Designing a minibinder for a Sesamum pectinesterase inhibitor domain-containing protein

The target is a pectinesterase inhibitor domain-containing protein from Sesamum, or possibly one domain of it.

Target sequence: MRSIRFITSIFFIAITFSNNLTPFITYAASEPNKNVTKEFITGICTKTSNPSLCLDVLKDLIGHPLASTTFSTLVVRPMTAAESRARRTHKMLQDMYRGLIDPSSEVRDRYQRCLLGYDDVIKFLANAKRYMRKNNDKQVKTYASSAMKRADSCDKSFARPPQEPLPLRNANQKFKDLCNIIVVICNKK

Starting minibinder sequence: MRKWTEEQKDFILDIAFEAMVYMGMPGNIDDEVEKELLKYLADKDDPEEIREAVIEWVKQRKAKAA

The two are predicted to dock like this:
């Protein structure tokens, strides 16, 4: 029973349902629009700021039963990816800040603003997840957009030299691209 | 009635939501569903016990909806 509590638990449940879903698999093959297609996912991803990232994030939904594919089903993967990216970027910023050698007050303030911004990002994504569970696309869009703005403000705090470290700029861009996937999905409703 | 912190609610509801989505259920959790789940968990404190109970609750909910 403990294995049911982990990812293997969900996998075990899926195997059990696969045995019960054998008729559904056969039935789905006779009705080609019963499942999420690659074309459906591509239609979403071409509207995003990074279609390649979007495809990577959403590809596991290909084959998911269409009747049970809702707003929340589509948003859960980019939301999980965005939260994970945000936490990794926050840690990167902490490490960079602690590694500064004799920084000017202006440089110190840039990193502090980025750190505070990602504190807000983590809170905004927590709120977005709460509304995702309630199928509330408007509020999910609001909080994902607010999170994007914080990452953008972090980039803009480096408007003057010294230049934003490339790893941070790349991390901010990937985070903004993930949030954009969420916003695009919210806009399709 | 037991008082749950927002962090405890997030832990519980994330597990329920992910289980519902992976089991092919609609996945939405409105206020009524949240109250029912939290009431079901009212006497449980151990996080592993809570995780097991949430998964079982979702299974029972799917069976009733069928």
């Amino acid at each position: 029973m403990r294995s049911i509590r982990f990812i293997t638990s969900i996998f075990f449940i899926a195997i059990t349902f696969s045995n019960n879903l054998t008729p559904f698999i056969t039935y789905a093959a006779s009705e080609p629009n019963k499942n999420v297609t690659k074309e459906f996912i591509t239609g979403i991803c071409t509207k995003t700021s990074n279609p390649s990232l979007c495809l990577d994030v959403l590809k596991d939904l290909i084959g998911h039963p269409l009747a049970s594919t809702t707003f929340s089903t589509l948003v859960v993967r980019p939301m999980t990816a965005a939260e994970s990216r945000a936490r990794r970027t926050h840690k990167m910023l902490q490490d960079m800040y602690r590694g500064l050698i004799d920084p000017s007050s202006e440089v110190r303030d840039r990193y502090q603003r980025c750190l505070l911004g990602y504190d807000d990002v983590i809170k905004f994504l927590a709120n977005a997840k709460r509304y995702m569970r309630k199928n509330n696309d408007k509020q999910v869009k609001t909080y994902a957009s607010s999170a994007m703005k914080r990452a953008d403000s972090c980039d803009k705090s480096f408007a003057r030299p010294p230049q934003e470290p490339l790893p941070l700029r790349n991390a901010n861009q990937k985070f903004k691209d993930l949030c954009n996937i969420i916003v695009v999905i919210c806009n399709k409703k | 009635m037991r008082k749950w912190t927002e962090e405890q609610k997030d832990f519980i509801l994330d597990i329920a939501f992910e289980a519902m989505v992976y089991m092919g259920m609609p996945g939405n959790i409105d206020d009524e569903v949240e109250k029912e789940l939290l009431k079901y968990l009212a006497d449980k404190d151990d996080p592993e016990e809570i995780r097991e109970a949430v998964i079982e609750w979702v299974k029972q909910r799917k069976a009733k909806a069928a």

All structures and binding effects described here are computed, with none measured in an experiment.

1. The binder's Arg51, in helix 3, makes no lasting contact with the target. What is the verdict on lysine in place of Arg51? Result: Neutral, by prediction, so the starting sequence remains the working design. The binder shifts on the target, but Lys51 finds no steady partner either. Exchanging one positive side chain for another probably matters little here.

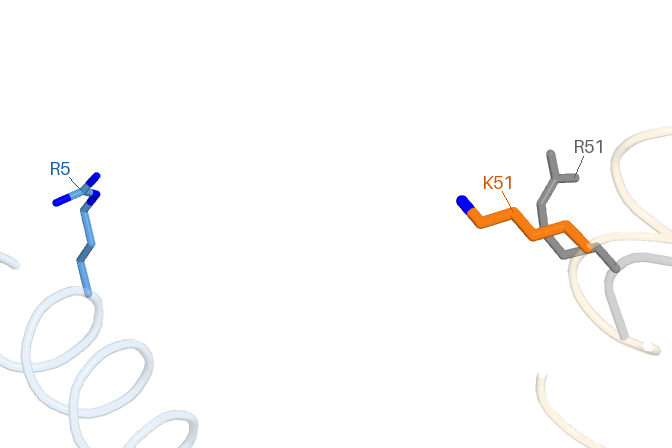
Lysine in place of binder Arg51, with the old side chain in gray, the new one in orange and the target's Arg5 in blue. The close-ups each come from a single predicted structure, whose polar contacts are dashed; the discussion ignores those that don't recur across predictions.

2. Glu48, also in binder helix 3, has no regular partner on the target. Where does a variant with aspartate in place of Glu48 stand relative to the working design? Result: Level with it in predicted binding, and not kept. The pose moves, but Asp48 likewise stays out of steady contact, so the shorter acid seems to have little to disturb.

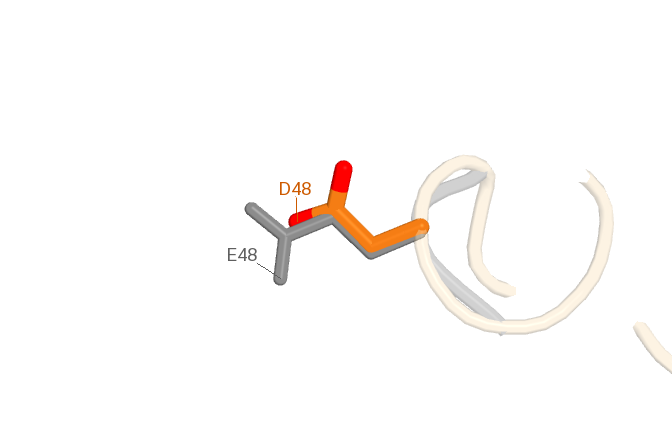
Aspartate in place of binder Glu48, with the old binder laid onto the new pose and no target residue close enough to draw.

3. The binder's loop residue Asn28 only brushes the target's Arg133 and Asn135. Does tyrosine in place of Asn28 do anything to binding? Result: Yes, it is predicted to strengthen it, and the variant becomes the working design. The binder repositions, and Tyr28 rests against the target's Lys134 and Asn135. The broad aromatic ring probably covers surface that the small amide can hardly reach.

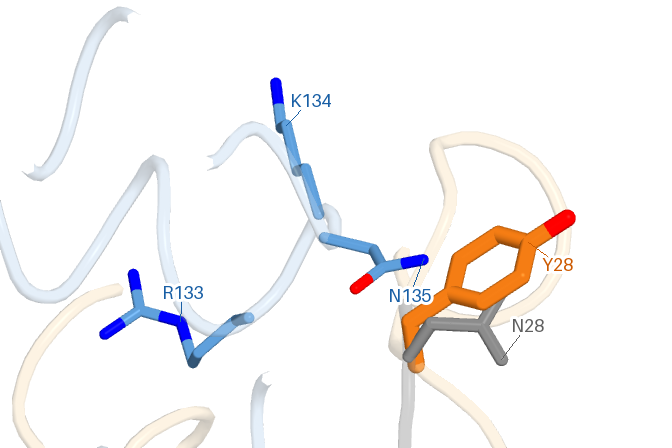
Tyrosine in place of binder Asn28, beside the target's Arg133, Lys134 and Asn135.

4. Asp30, in the same binder loop, holds no steady contact with the target. What is the verdict on serine in place of Asp30? Result: Predicted to be beneficial, and carried forward. In the altered pose, Ser30 just grazes the target's Lys134. Binder Ile29 gains a backbone hydrogen bond to that lysine, while Tyr28 loses its packing against target Asn135. The benefit may come from how the loop settles more than from serine's own contact.

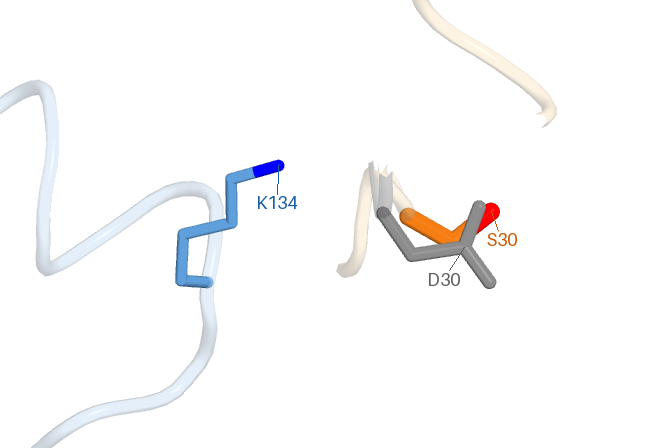
Serine in place of binder Asp30, near the target's Lys134, with the old binder laid onto the new pose.

5. The binder's loop residue Gly27 skims the target's Ser68, Thr70, Ser72, Thr73 and Asn135, and Asp31, in binder helix 2, forms a salt bridge with target Lys134. Where does a variant with proline in place of Gly27 and asparagine in place of Asp31 stand? Result: Ahead of the working design in predicted binding, so both are kept. The pose changes, with Pro27 against target Thr73 and Asn31 hydrogen-bonded to Lys134. Proline may stiffen the loop in a useful shape, though this variant cannot separate the two replacements.

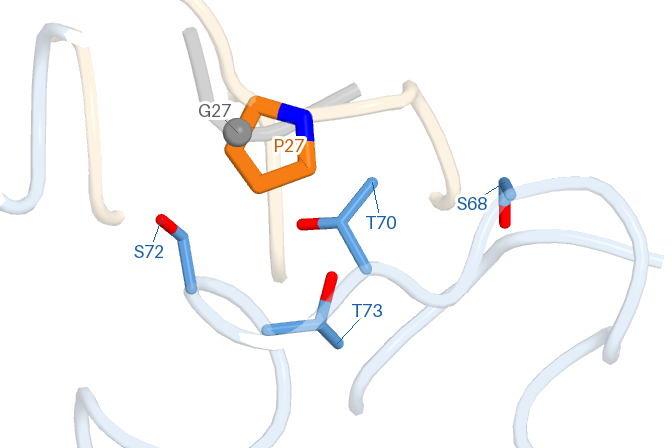
Proline in place of binder Gly27, with the target's Ser68, Thr70, Ser72 and Thr73.

6. Leu13, in binder helix 1, lies against the target's Arg133. Does glycine in place of Leu13 affect binding? Result: Yes, it is expected to weaken it, so leucine stays. Gly13 scarcely reaches Arg133, the binder moves, and its Ile29 loses the backbone hydrogen bond to target Lys134. Glycine probably removes nonpolar support for the arginine's long side chain, and it may also loosen the helix.

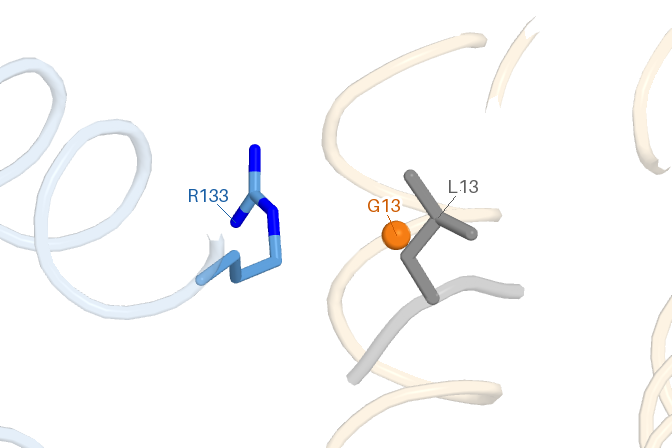
Glycine in place of binder Leu13, beside the target's Arg133.

7. Val21, in binder helix 1, sits against the target's Val76. What is the verdict on isoleucine in place of Val21? Result: Neutral as modelled, leaving the working design unchanged. Ile21 reaches the target's Thr73 as well as Val76, but the pose shifts and binder Ile29 loses its backbone hydrogen bond to target Lys134. The gain and the loss may cancel.

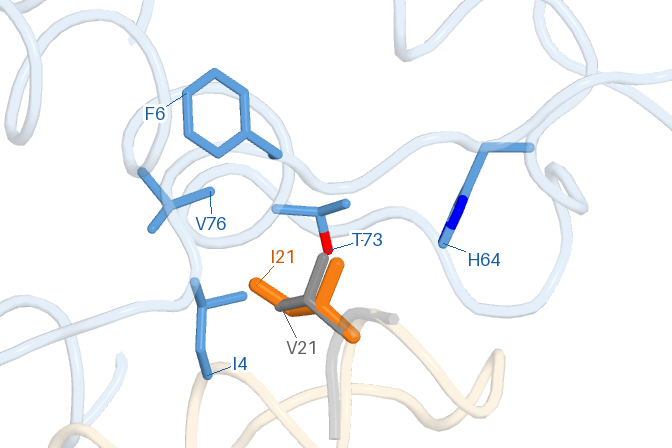
Isoleucine in place of binder Val21, with the target's Ile4, Phe6, His64, Thr73 and Val76.

8. Glu18, in binder helix 1, makes only glancing contact with the target's Val76 and Thr80. How does a variant with threonine in place of Glu18 compare with the working design? Result: Far behind it in predicted binding, and discarded. Thr18 merely brushes Val76. In the changed pose, binder Val21 and Tyr22 gain packing on target Thr73 and Arg77, respectively, but the binder's loop loses Pro26 against Ser68, Pro27 against Thr73 and the Ile29 hydrogen bond to Lys134. Losing the negative charge may matter here, and threonine's branching close to the backbone suits helices poorly.

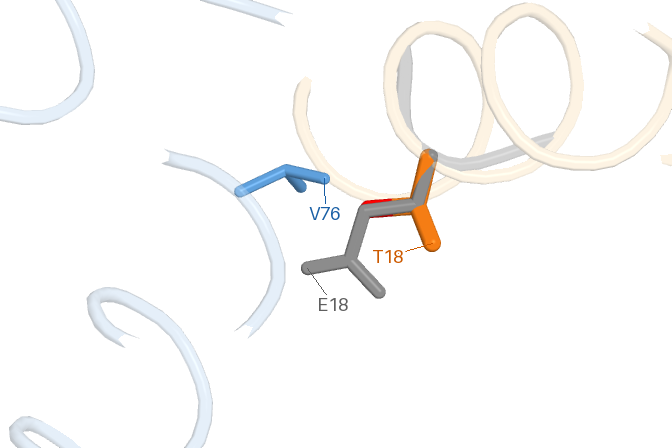
Threonine in place of binder Glu18, near the target's Val76, with the old binder laid onto the new pose.

9. In binder helix 1, Ile15 has no steady target contact and Glu18 grazes the target's Val76 and Thr80. Glu34, in binder helix 2, forms a salt bridge with target Lys134. Do methionine in place of Ile15, aspartate in place of Glu18 and leucine in place of Glu34 together change binding? Result: Yes, they are predicted to weaken it greatly, and none is kept. No reliable bound arrangement emerges, so the new contacts are unknown. Leucine cannot form the salt bridge, which makes it a plausible but unproven cause.

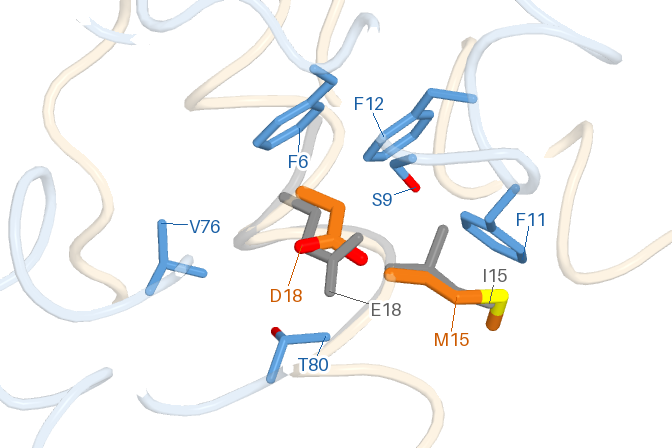
Aspartate in place of binder Glu18 and methionine in place of Ile15, laid onto the earlier design's pose, with target residues including Phe11, Phe12, Val76 and Thr80.

10. The working design still has Glu18 in light contact with the target's Val76 and Thr80. What is the verdict on aspartate in place of Glu18 alone? Result: Computed to be neutral, so glutamate stays. Asp18 only brushes Val76, as threonine does, which suggests that charge matters more than this contact. The large loss in variant 9 therefore seems to involve Met15, Leu34 or the combination of replacements.

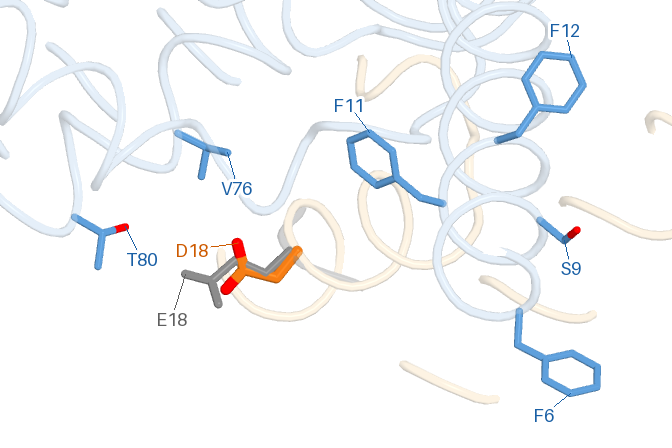
Aspartate in place of binder Glu18, with the target's Phe6, Ser9, Phe11, Phe12, Val76 and Thr80.

11. Phe17, in binder helix 1, nestles among the target's Ser72, Val76, Met132 and Arg133. Where does leucine in place of Phe17 leave the variant relative to the working design? Result: Far behind in modelled binding, so phenylalanine is retained. Leu17 keeps the other partners but loses Ser72. Binder Val21 and Pro27 gain packing on target Thr73 and Ser72, respectively, without making up the difference. The large, flat ring probably fills this site more completely than leucine can.

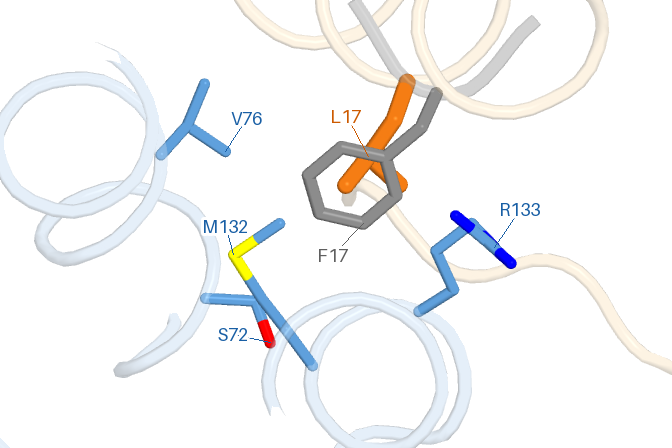
Leucine in place of binder Phe17, among the target's Ser72, Val76, Met132 and Arg133.

12. The binder's Val21 makes a nonpolar contact with the target's Val76. Does glutamine in place of Val21 do anything to binding? Result: Yes, it sharply weakens predicted binding and is dropped. Gln21 still lies against Val76, but the binder moves, losing its Pro27 packing on target Thr73 and its Ile29 hydrogen bond to target Lys134. Since isoleucine is tolerated here, the likely difficulty is a flexible, polar side chain against a nonpolar patch.

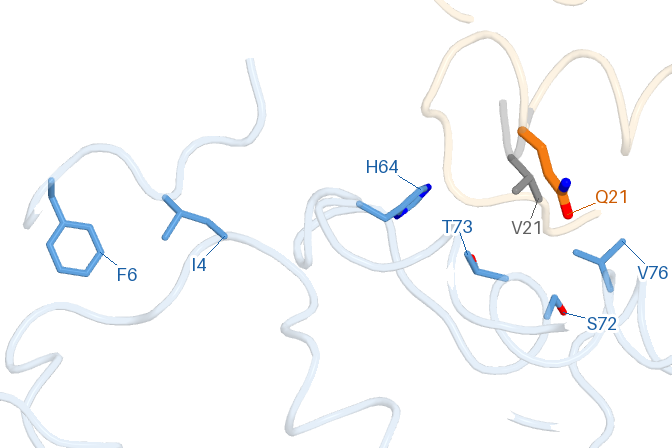
Glutamine in place of binder Val21, with target residues including His64, Ser72, Thr73 and Val76.

13. Along binder helix 1, Glu6 hardly meets the target's Arg130, Val21 rests on target Val76, and Tyr22 has no steady partner. What is the verdict on glutamine in place of Glu6, isoleucine in place of Val21 and alanine in place of Tyr22? Result: Beneficial by prediction, and all three enter the working design. Gln6 lies against Arg130, Ile21 spans target Thr73 and Val76, and Ala22 makes no lasting contact. Binder Pro27 loses its packing on Thr73, and Ile29 its hydrogen bond to target Lys134. Ile21 alone is neutral in variant 7, so the gain probably needs Gln6, Ala22 or both.

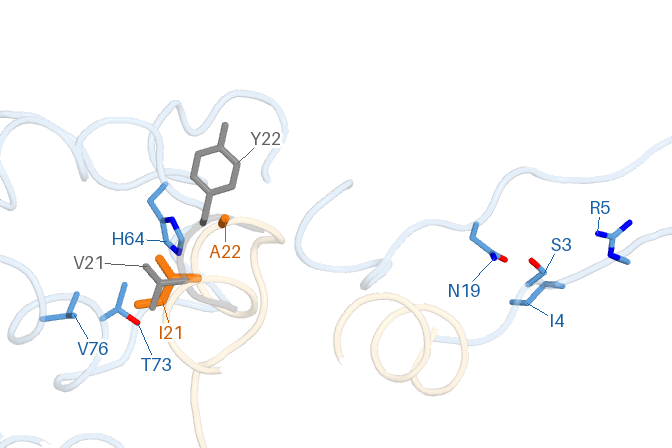
Isoleucine in place of binder Val21 and alanine in place of Tyr22, with target residues including Ile4, Arg5, His64, Thr73 and Val76.

14. Asp10, in binder helix 1, forms salt bridges with the target's Arg130 and Arg133. The binder's loop residue Ile29 hydrogen-bonds to Arg133, backbone to backbone, and its terminal Ala66 has no steady contact. Where does a variant with glutamate in place of Asp10, leucine in place of Ile29 and aspartate in place of Ala66 stand? Result: Behind the working design in predicted binding, and set aside. Glu10 keeps the salt bridges, Leu29 keeps the backbone bond and adds packing on Arg133, and Asp66 finds no partner. Binder Gln6 loses its packing on Arg130, which may contribute, but the contacts single out no replacement as the cause.

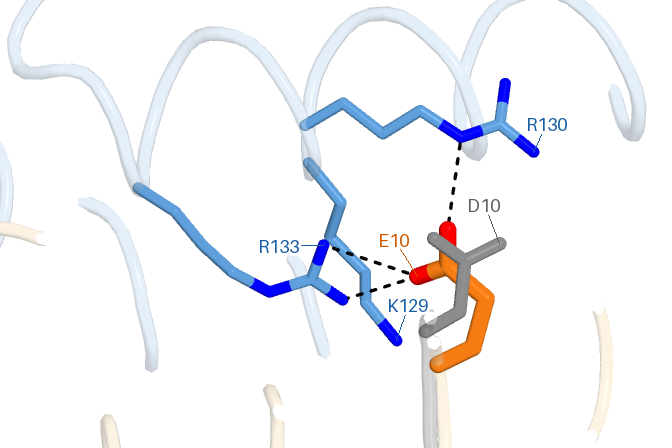
Glutamate in place of binder Asp10, beside the target's Lys129, Arg130 and Arg133.

15. Asn31, in binder helix 2, hydrogen-bonds to the target's Lys134. Does aspartate in place of Asn31, a return to the starting residue, change binding? Result: Not really, it is predicted to be neutral, and asparagine stays. Asp31 forms a salt bridge with Lys134, so either kind of polar contact appears to serve. This points to Pro27 as the likelier source of the gain in variant 5, although the surrounding sequence now differs.

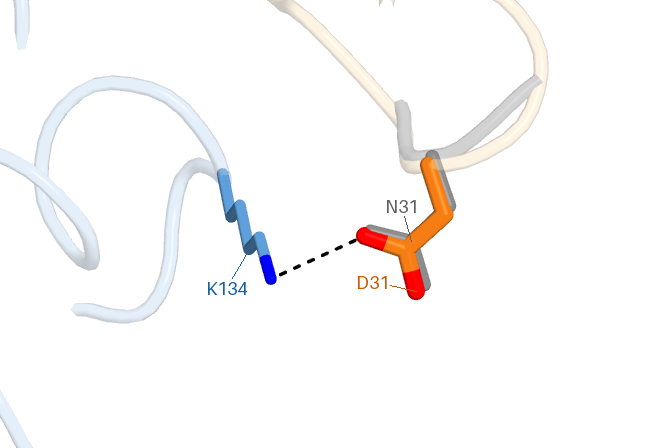
Aspartate in place of binder Asn31, beside the target's Lys134.

16. Asp14, in binder helix 1, makes salt bridges with the target's Lys129 and Arg133, and binder Ile29 shares a backbone hydrogen bond with that arginine. What is the verdict on glutamate in place of Asp14 together with leucine in place of Ile29? Result: Detrimental as computed, and neither is kept. Glu14 bridges only to Lys129, while Leu29 preserves the backbone bond and leans on Arg133. The longer acid may fit poorly between the two positive residues, but Leu29 also appears in variant 14 and could contribute to both losses.

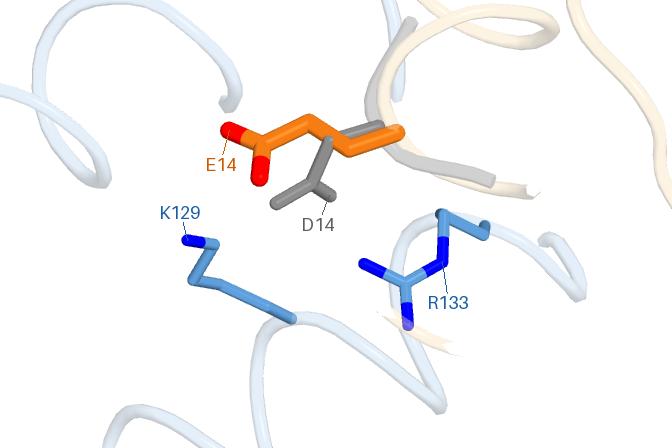
Glutamate in place of binder Asp14, with the target's Lys129 and Arg133.

17. The binder's Asp14 pairs with the target's Lys129 and Arg133, and its Phe17 sits among target Ser72, Val76, Met132 and Arg133. How does a variant with tyrosine in place of Asp14 and glutamate in place of Phe17 compare with the working design? Result: Far behind in predicted binding, and rejected. The binder cannot be placed on the target with confidence, so any explanation rests on chemistry. The pair removes an acid from a positive patch and puts a charge into a largely nonpolar site, and either could be costly.

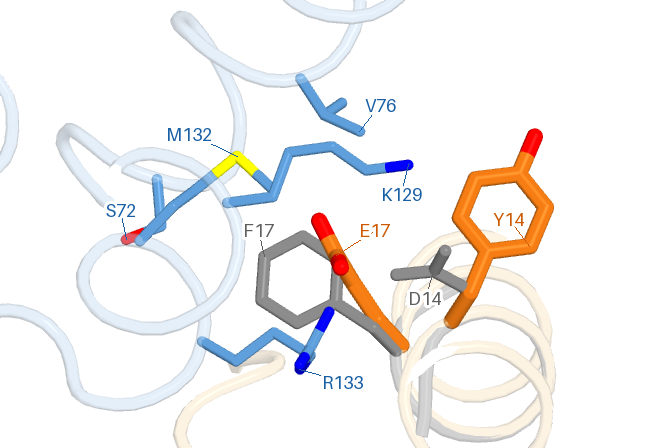
Glutamate in place of binder Phe17 and tyrosine in place of Asp14, laid onto the earlier design's pose, with the target's Ser72, Val76, Lys129, Met132 and Arg133.

18. Arg61, in binder helix 3, has no persistent contact with the target. Does tyrosine in place of Arg61 do anything to binding? Result: Yes, it is predicted to strengthen it, and it joins the working design. Tyr61 has no steady target partner either, but binder Ile29 regains its backbone hydrogen bond to target Lys134. The effect may be indirect, and the contacts do not show how it arises.

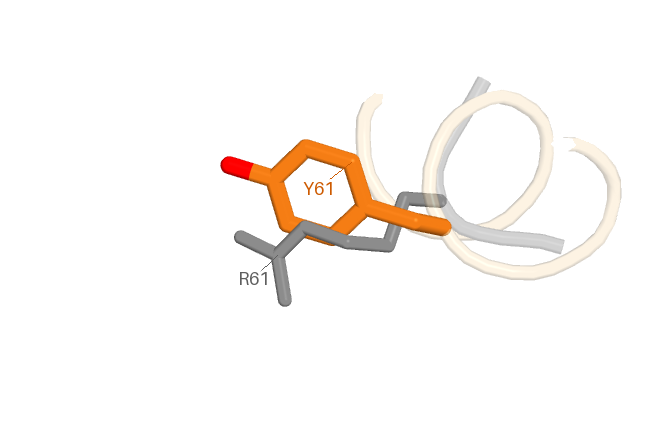
Tyrosine in place of binder Arg61, with no target residue close enough to draw.

The best design overall is variant 18, which carries Gln6, Ile21, Ala22, Pro27, Tyr28, Ser30, Asn31 and Tyr61. It is predicted to bind far better than the starting design, and its interface is modelled with confidence.

Final sequence: MRKWTQEQKDFILDIAFEAMIAMGMPPYISNEVEKELLKYLADKDDPEEIREAVIEWVKQYKAKAA

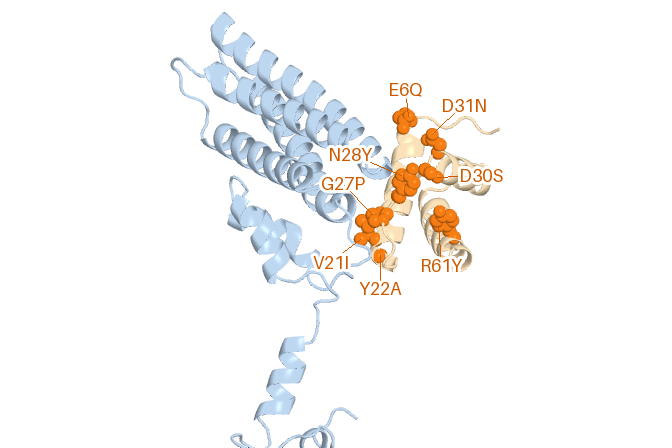
The whole final complex, with the target in pale blue, the binder in pale orange and the side chains that differ from the start as orange spheres.

Against this target, the predictions favor a binder whose first helix combines acids with close nonpolar packing. Binder Asp10 and Asp14 pair with the positive patch formed by the target's Lys129, Arg130 and Arg133, while Gln6 rests on Arg130 and Leu13 on Arg133. Binder position 18 does best with an acid, and in the final design Glu18 forms a salt bridge with target Arg77. Position 17 favors phenylalanine's ring among the target's Ser72, Val76, Met132 and Arg133, and position 21 favors valine or isoleucine against Val76.

The binder's loop and second helix supply the rest. A backbone hydrogen bond from Gly24 and packing by Pro26 engage target Ser68, the aromatic Tyr28 covers target Lys134 and Asn135, and the backbone of Ile29 bonds to Arg133 and Lys134. That lysine also pairs with binder Glu34 and accepts either asparagine or aspartate at binder position 31. Serine at 30, probably proline at 27, and tyrosine at 61 help without steady target contacts of their own in the final design.

The predictions argue against glycine at binder position 13, leucine at 17, threonine at 18 and glutamine at 21. They also suggest caution in lengthening Asp10 or Asp14, removing the charge at 14 or 34, placing an acid at 17 or putting leucine at 29, although those replacements appear only in combination with others.